# Design review of a minibinder against a Mycobacteriales protein-tyrosine-phosphatase

The target was a protein-tyrosine-phosphatase from Mycobacteriales.

Target sequence: MPDRLHVTFVCTGNICRSPMGQNIFRHALEDAGLTDQVRVSSCGIGDWHVGEAADVRARTELTSAGYDDEHVAAQLGSEHLSADLLLAMDTGHLAALRDAGVADRSALLRSFDPDADSDDVADPYYGADSDFTDVRMQIEAAMPGLIEWVRTRL

Starting binder sequence: VTEKEFREIRRTMTKRLDAAKSAEEFLRRVEFIEFVLSLLAEFFSPEQQEKLAIFLENAYEHRGGERPPGQ

Predicted complex (target, then binder):
Amino acid sequence: MPDRLHVTFVCTGNICRSPMGQNIFRHALEDAGLTDQVRVSSCGIGDWHVGEAADVRARTELTSAGYDDEHVAAQLGSEHLSADLLLAMDTGHLAALRDAGVADRSALLRSFDPDADSDDVADPYYGADSDFTDVRMQIEAAMPGLIEWVRTRL
Amino acid sequence: VTEKEFREIRRTMTKRLDAAKSAEEFLRRVEFIEFVLSLLAEFFSPEQQEKLAIFLENAYEHRGGERPPGQ
Repeated sequence: MPDRLHVTFVCTGNICRSPMGQNIFRHALEDAGLTDQVRVSSCGIGDWHVGEAADVRARTELTSAGYDDEHVAAQLGSEHLSADLLLAMDTGHLAALRDAGVADRSALLRSFDPDADSDDVADPYYGADSDFTDVRMQIEAAMPGLIEWVRTRL
Repeated sequence: VTEKEFREIRRTMTKRLDAAKSAEEFLRRVEFIEFVLSLLAEFFSPEQQEKLAIFLENAYEHRGGERPPGQ
């Protein structure tokens, strides 16, 4: 049996959306006193950025809001596919997880936000700084629901 | 255009750029998108136009030096 519940965040390149999800959720777990019970990772569908830090704009958004920015990009692999919950940042990522055979443990991140106005956390890569702020706020809005989910599984 | 339509337009543009298979194709797609947006400029609010200008600027800068994947 795994010692800790494993939650992983999935986007395309693992340098913008999913590292932000990972580090914001780690912070939420610390605040809830759950770091000993839950392990958090993130990965990308593609391998373009494997080994790289998060995008500088994602790191700036994280640090400006008081979050850790440490990250090394990874591609979706067996470690992530074995997670108890795989969080898709958008419907394209969810479809990829379904094709990988893990649909039963996958969900859209924003499904944990009852007030969400969209299924997706949009790709901020070509966007302005405000697009990265939108990503952060969308992830933050999903944290209460995600923490509740964790508590029901412990 | 509405905020929902604007989100779909940006999502579509991002997908089209990510599908480019070479730097030459990527640039051609950015140039085509810029041309189309210029023809349709009056359908966008001033705020939307500003966001599209930033989008195009970032696309022309070719962040990462390779065809950018969607993030």

All structures and all shifts in binding were computed predictions, and none was checked by experiment.

## The binder's tail and first helix

Mutating Q to D at position 71, the binder's last residue, left the ranking about level. Q71 had rested against target I15, C16 and Y125, with backbone hydrogen bonds to target R17 and D123. D71 hydrogen bonded along the target loop from T12 to R17 and formed a salt bridge with R17. It also sat near the like charge of target D123, and binder G70 lost its bond to target T12, so gains and costs may have cancelled. The starting design remained the parent sequence.

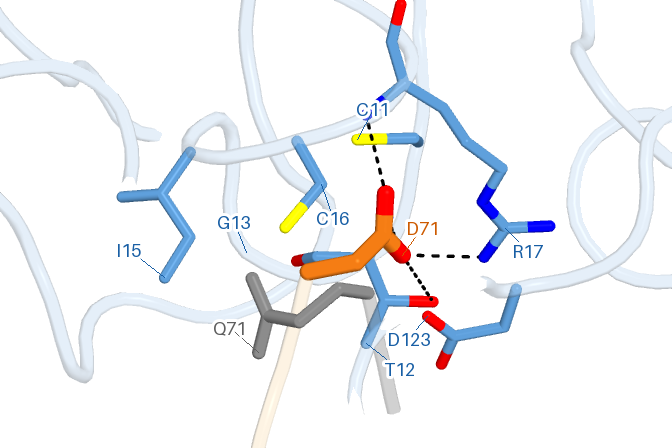
Q to D at position 71, with the old side chain in gray, the new one in orange and target residues, including T12, C16, R17 and D123, in blue. Each close-up shows one of several predicted models, with close polar atoms joined by dashes; the discussion ignores those that don't recur across predictions.

A variant with R to Y at position 10 and G to R at position 64 ranked worse and was dropped. In helix 1, R10 had made a salt bridge with target D131, while binder G64 had no stable contact. The variant could not be placed reliably on the target, so its contacts offered no explanation and neither mutation could be singled out.

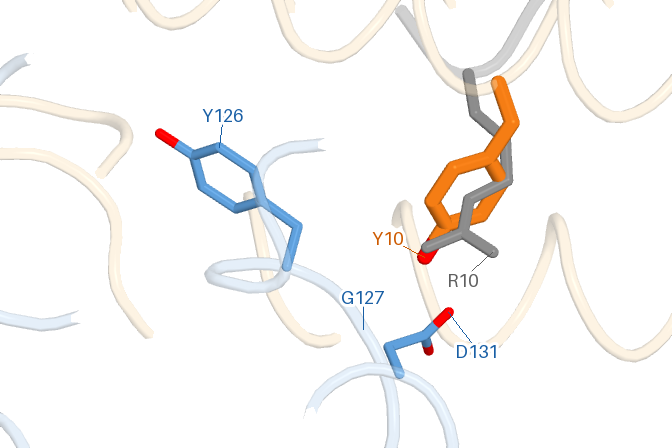
R to Y at position 10, shown with target Y126, G127 and D131.

Combining R to K at position 11 with Q to S at position 71 gave a better predicted binder, which became the parent sequence. R11 had made no lasting contact, whereas K11 hydrogen bonded to target T91 and paired with the negative charge of target D120. S71 kept the contacts with target C16, R17 and Y125, gave up I15 and hydrogen bonded to D123. Binder R7 also gained a bond to the backbone of target D117, and binder G70 traded target T12 for G13. The new charge pair was a plausible contributor, though the two mutations were not tested apart.

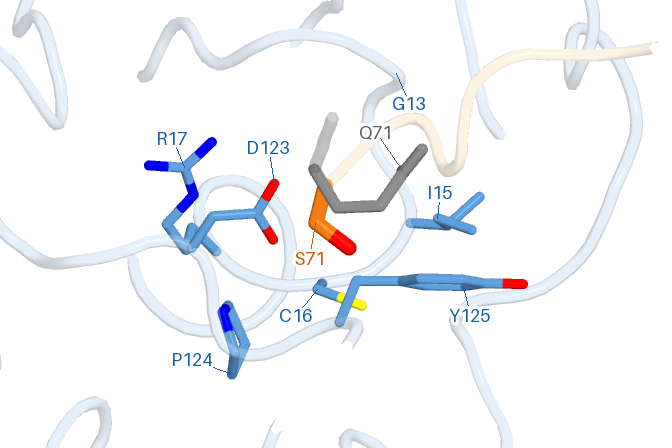
Q to S at position 71 among target I15, C16, R17, D123 and Y125.

With R to W at position 10 and K to Y at position 15, the next variant ranked far better, and both mutations were carried forward. W10 gave up the salt bridge with target D131, but lay against target Y126 and G127 and hydrogen bonded to the backbone of D123. Where K15 had lacked a steady partner, Y15 packed against target D90 and G92 and hydrogen bonded to D90 and H93. Elsewhere, binder I54 shifted from target A128 to G127, binder R7 lost a salt bridge with target D117, and binder G70 lost its bond to target G13. Both new side chains offer a broad ring with a hydrogen-bonding group, which probably suited these partly polar surfaces, but the credit belonged to the pair.

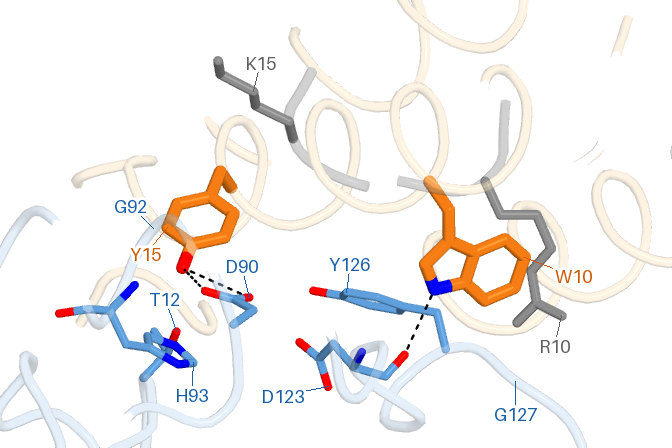
R to W at position 10 and K to Y at position 15, with target D90, G92, H93, D123, Y126 and G127.

E to D at position 8, together with K to L at position 11, made a poorer predicted binder and was not kept. Shortening E8 withdrew a negative charge from beside target D120. L11 still touched target D90, but could not reproduce the lysine's hydrogen bond to target T91 or its salt bridge with D120. Those losses seemed the likelier cause, despite new links from binder R7 to target D117 and from binder G70 to target H49.

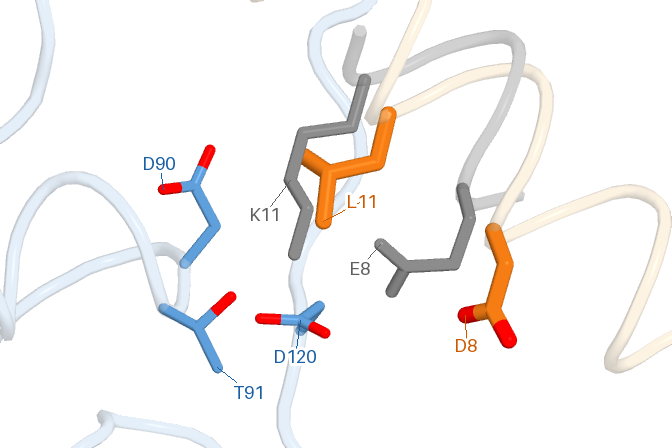
E to D at position 8 and K to L at position 11, beside target D90, T91 and D120.

## The surface around target Y126 and its outskirts

The variant carrying L to Y at position 17 and P to L at position 69 ranked far worse. In the parent sequence, which was retained, L17 in helix 1 packed against target Y126 and P69 in the tail grazed the same residue. No dependable bound arrangement emerged for the variant. A tyrosine may have crowded the target ring, or losing proline may have loosened the tail, but both ideas were conjecture.

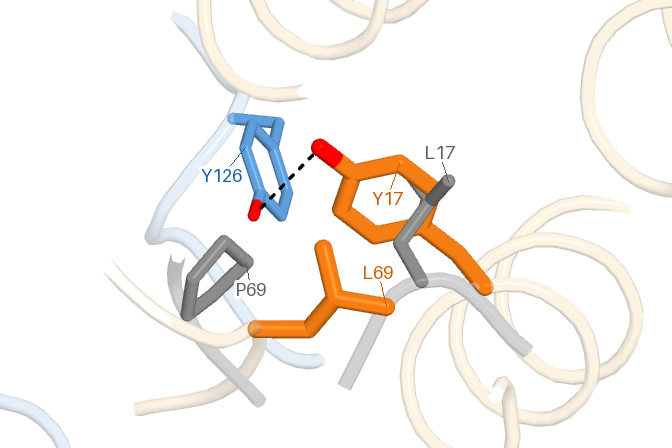
L to Y at position 17 and P to L at position 69, with target Y126.

Predicted binding was essentially unchanged by E to A at position 47 with E to K at position 57, and neither was adopted. These helix 3 positions had no consistent target contact before or after. The binder's tail picked up contacts with target H49, G13 and C16, yet neither these nor the more positive net charge brought a clear benefit.

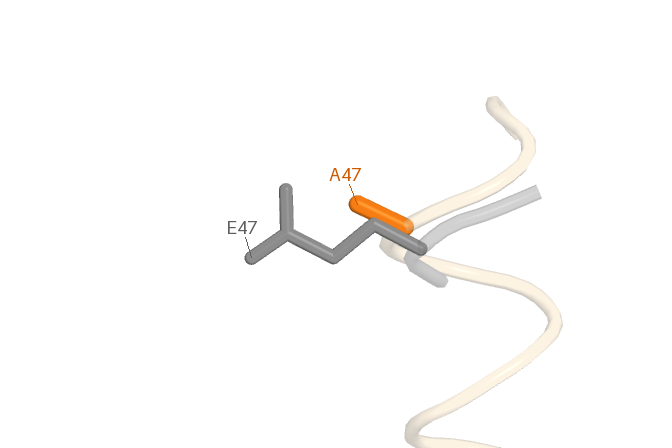
E to A at position 47, with no target residue near enough to be drawn.

R to K at position 7 and D to E at position 18 together ranked worse than the parent sequence and were discarded. R7 had touched and hydrogen bonded to target S118, while K7 formed a salt bridge with target D117 instead. E18, like the aspartate before it, lay against target T12 with its charge close to that of D123. The loss might have come from leaving target S118 or from fitting a longer acid into an already unfavorable spot.

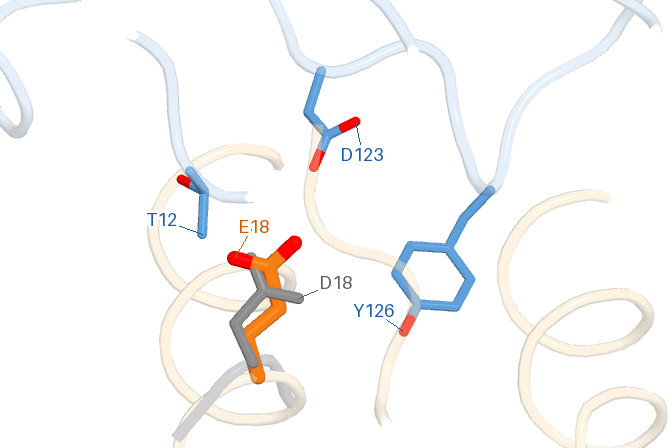
D to E at position 18, near target T12, D123 and Y126.

Pairing Y to L at position 15 with S to Y at position 71 produced a far poorer predicted binder, so the parent sequence stood. L15 kept none of the tyrosine's contacts with target D90, G92 and H93. S71 had no settled contact in this model of the parent sequence, and Y71 came to rest on target T12, while binder I54 slid from target G127 back to A128. Losing the Y15 network was a likely cost, although a bulky final residue could also have disturbed the fit.

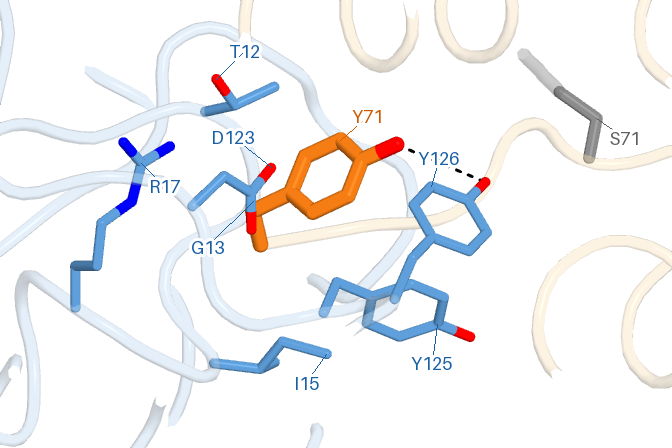
S to Y at position 71, with the old binder laid onto the new pose, near target T12, I15, R17, D123 and Y125.

When F to M at position 26 was joined with I to S at position 54, the variant ranked far worse and was set aside. F26 in helix 2 had contacted target Y126, and I54 in helix 3 had contacted target G127. The variant's position on the target was too uncertain to read contacts from. Replacing a ring with a flexible chain and a hydrophobic side chain with a small polar one may have undermined this surface or the binder's own helix packing.

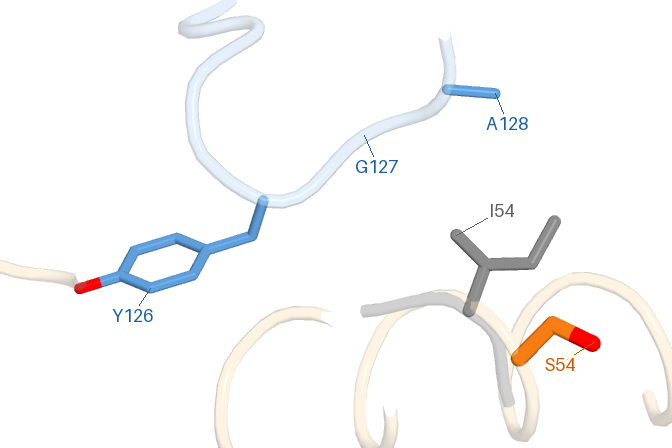
I to S at position 54, with the variant laid onto the earlier design's pose, beside target Y126, G127 and A128.

W to Y at position 10 with H to F at position 62 ranked on a par with the parent sequence, which stayed in place. Y10 only brushed target D123, Y126 and G127, without the tryptophan's hydrogen bond. In the loop after helix 3, F62 lost the histidine's hydrogen bond to target Y125 but packed against both Y125 and Y126, and binder S71 regained target C16. The added packing may have offset the looser fit at position 10.

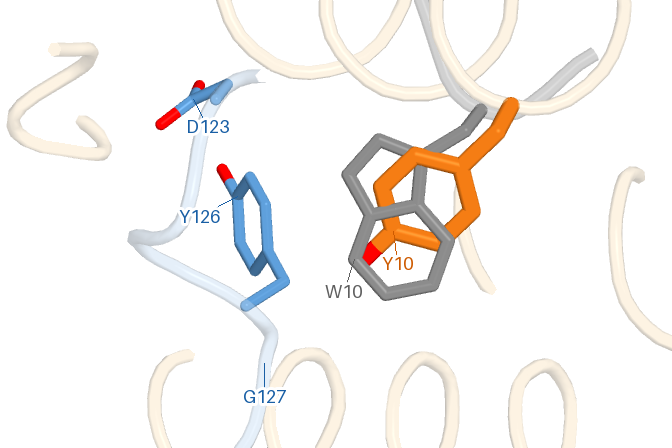
W to Y at position 10, facing target D123, Y126 and G127.

## Binder position 18 and the C-terminal loop

The single mutation D to A at position 18 yielded a better predicted binder and entered the parent sequence. D18 had touched target T12 while holding its negative charge near target D123. A18 made only glancing contact with target T12 and W48. Binder K11 gained packing against target D120, and binder T14 lost its contact with target Y126. Relief of charge repulsion was the simplest reading, consistent with the earlier glutamate variant, which kept the charge and brought no gain.

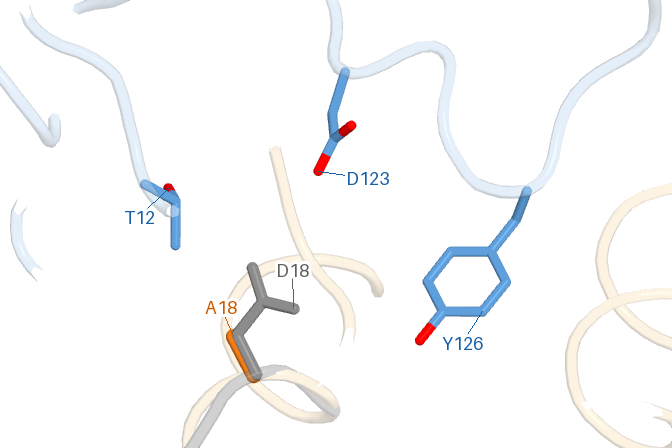
D to A at position 18, shown with target T12, D123 and Y126.

Adding E to K at position 57 and S to D at position 71 made no appreciable difference to the ranking, and neither was kept. Position 57 again found no regular partner. S71 had touched target C16 and bonded through its backbone to target R17. D71 made backbone hydrogen bonds with target N14, I15 and C16 and a salt bridge with R17, but once more lay close to the target's acidic D123.

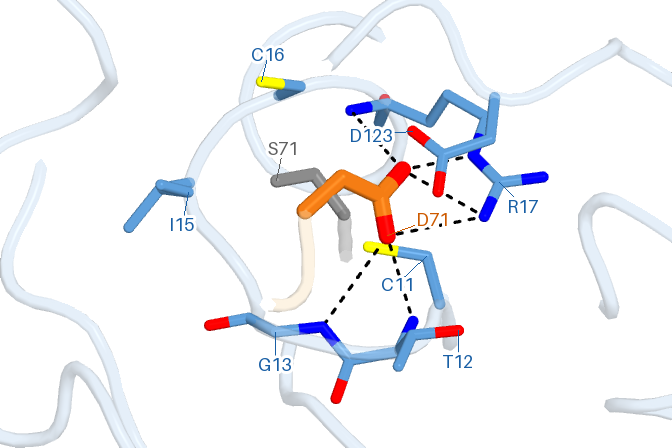
S to D at position 71 among target C11, T12, I15, C16, R17 and D123.

On its own, S to D at position 71 also ranked about the same and was not carried forward. It replaced the serine's contacts with the same network along the target loop. Such phosphate-binding loops suit anions, but repulsion from target D123 and the cost of stripping water from a carboxylate may have consumed the benefit.

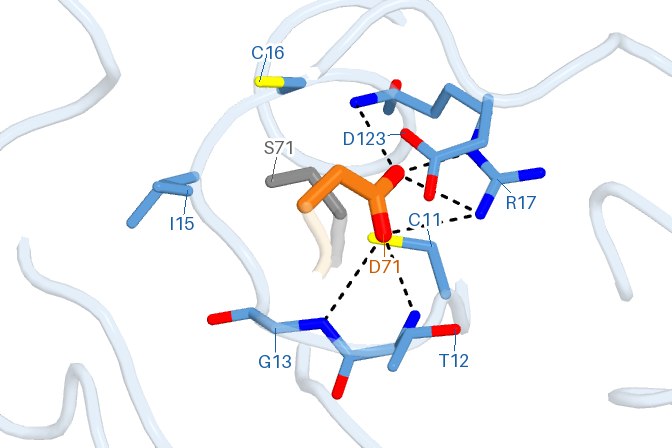
S to D at position 71, with target C11, T12, G13, C16, R17 and D123.

A variant with R to A at position 63 and S to D at position 71 was a comparable predicted binder, leaving the parent sequence unchanged. Neither side chain at loop position 63 engaged the target steadily. This time D71 lost the serine's contacts without forming the loop network, and was left only near the like charge of target D123. That the ranking held suggested that the tip of the tail contributed little.

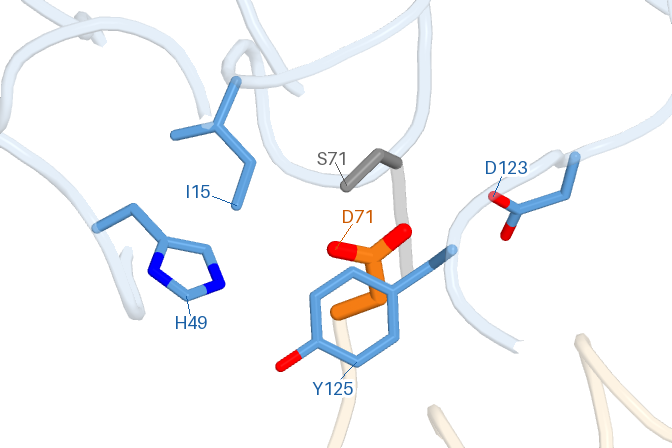
S to D at position 71, with the old binder laid onto the new pose, near target I15, H49, D123 and Y125.

Changing E to G at position 66 neither raised nor lowered the ranking appreciably, and the glutamate stayed. This loop position made no persistent target contact in either form, so its charge and side chain appeared dispensable.

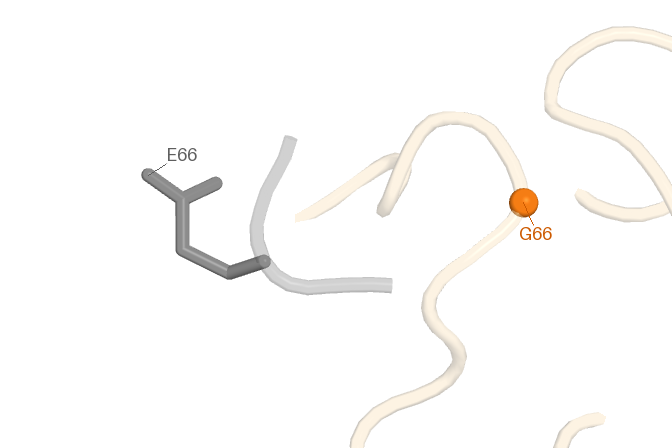
E to G at position 66, with the old binder laid onto the new pose and no target residue close enough to show.

## The contacts with target H93, W48 and Y126

Y to N at position 15 plus P to L at position 69 ranked worse and was not taken up. N15, though polar, lost the tyrosine's contacts with target D90, G92 and H93. P69 had lain against target Y125 and Y126, whereas L69 touched target W48. Binder P68 lost its own contact with that tryptophan, and binder R67 gained a salt bridge with target E52. Asparagine, like leucine, probably lacked the reach needed at position 15, but the rearranged tail could have shared the blame.

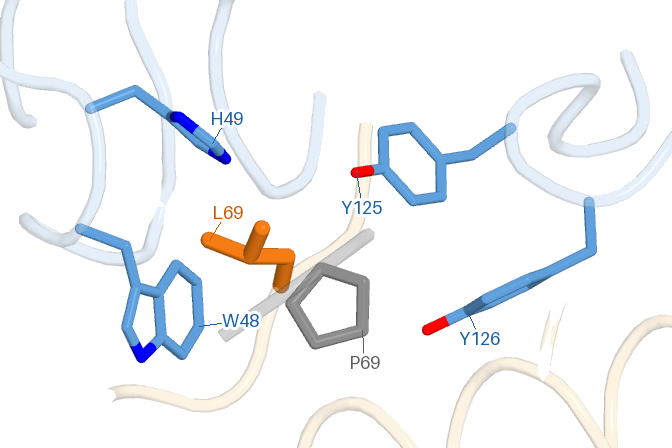
P to L at position 69, with target W48, H49, Y125 and Y126.

F to L at position 55, made alone, gave a poorer predicted binder, so the phenylalanine was retained. Both side chains packed against target Y126 from helix 3, so the contacts did not by themselves explain the drop. The larger aromatic surface presumably fitted the target ring more fully.

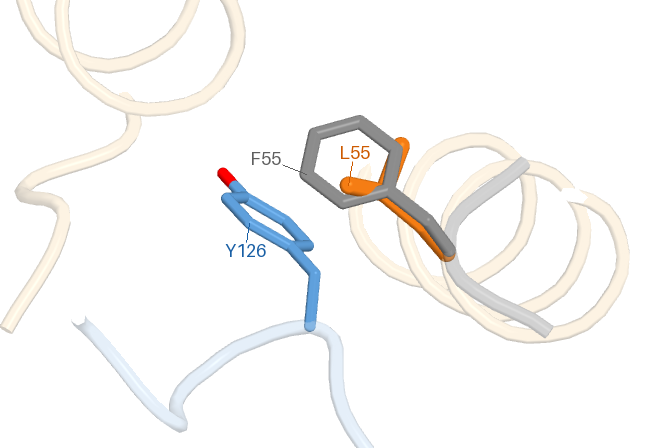
F to L at position 55, beside target Y126.

## The interface as a whole

The best design was the variant that introduced D to A at position 18. It also carried R to W at position 10, R to K at position 11, K to Y at position 15 and Q to S at position 71. It was a far better predicted binder than the starting design, with a confidently modelled interface.

Final binder sequence: VTEKEFREIWKTMTYRLAAAKSAEEFLRRVEFIEFVLSLLAEFFSPEQQEKLAIFLENAYEHRGGERPPGS

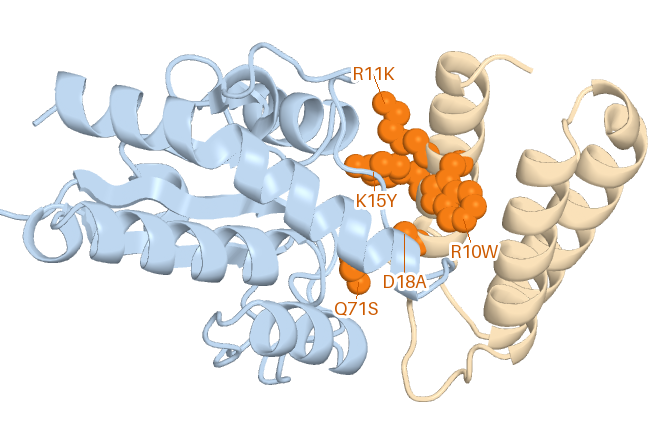
The whole final complex, with the target in pale blue, the binder in pale orange and the side chains that differ from the start as orange spheres.

The predictions favored a hydrophobic cradle for target Y126 and G127, built from binder L17, F26, I54, F55 and A59, with binder N58 hydrogen bonding to the target backbone there. Phenylalanine was preferred to leucine at position 55, while the evidence for positions 17, 26 and 54 came only from paired mutations.

Along helix 1, they favored an aromatic residue at position 10, a lysine at 11 to meet target T91 and D120, a tyrosine at 15 to span target D90 and H93, and a small neutral residue at 18. Of these, only position 18 was tested alone. At the edges, binder R7 reached target D117 and S118, binder H62 met target Y125, and binder P68 and P69 lay against target W48, Y125 and Y126.

The predictions argued against an acid at position 18, against leucine at 11, 15 or 69, and against disturbing the cradle. They showed little return from altering charge at binder positions 47, 57, 63 and 66, or from aspartate at position 71, even when it was modelled with an extensive set of bonds.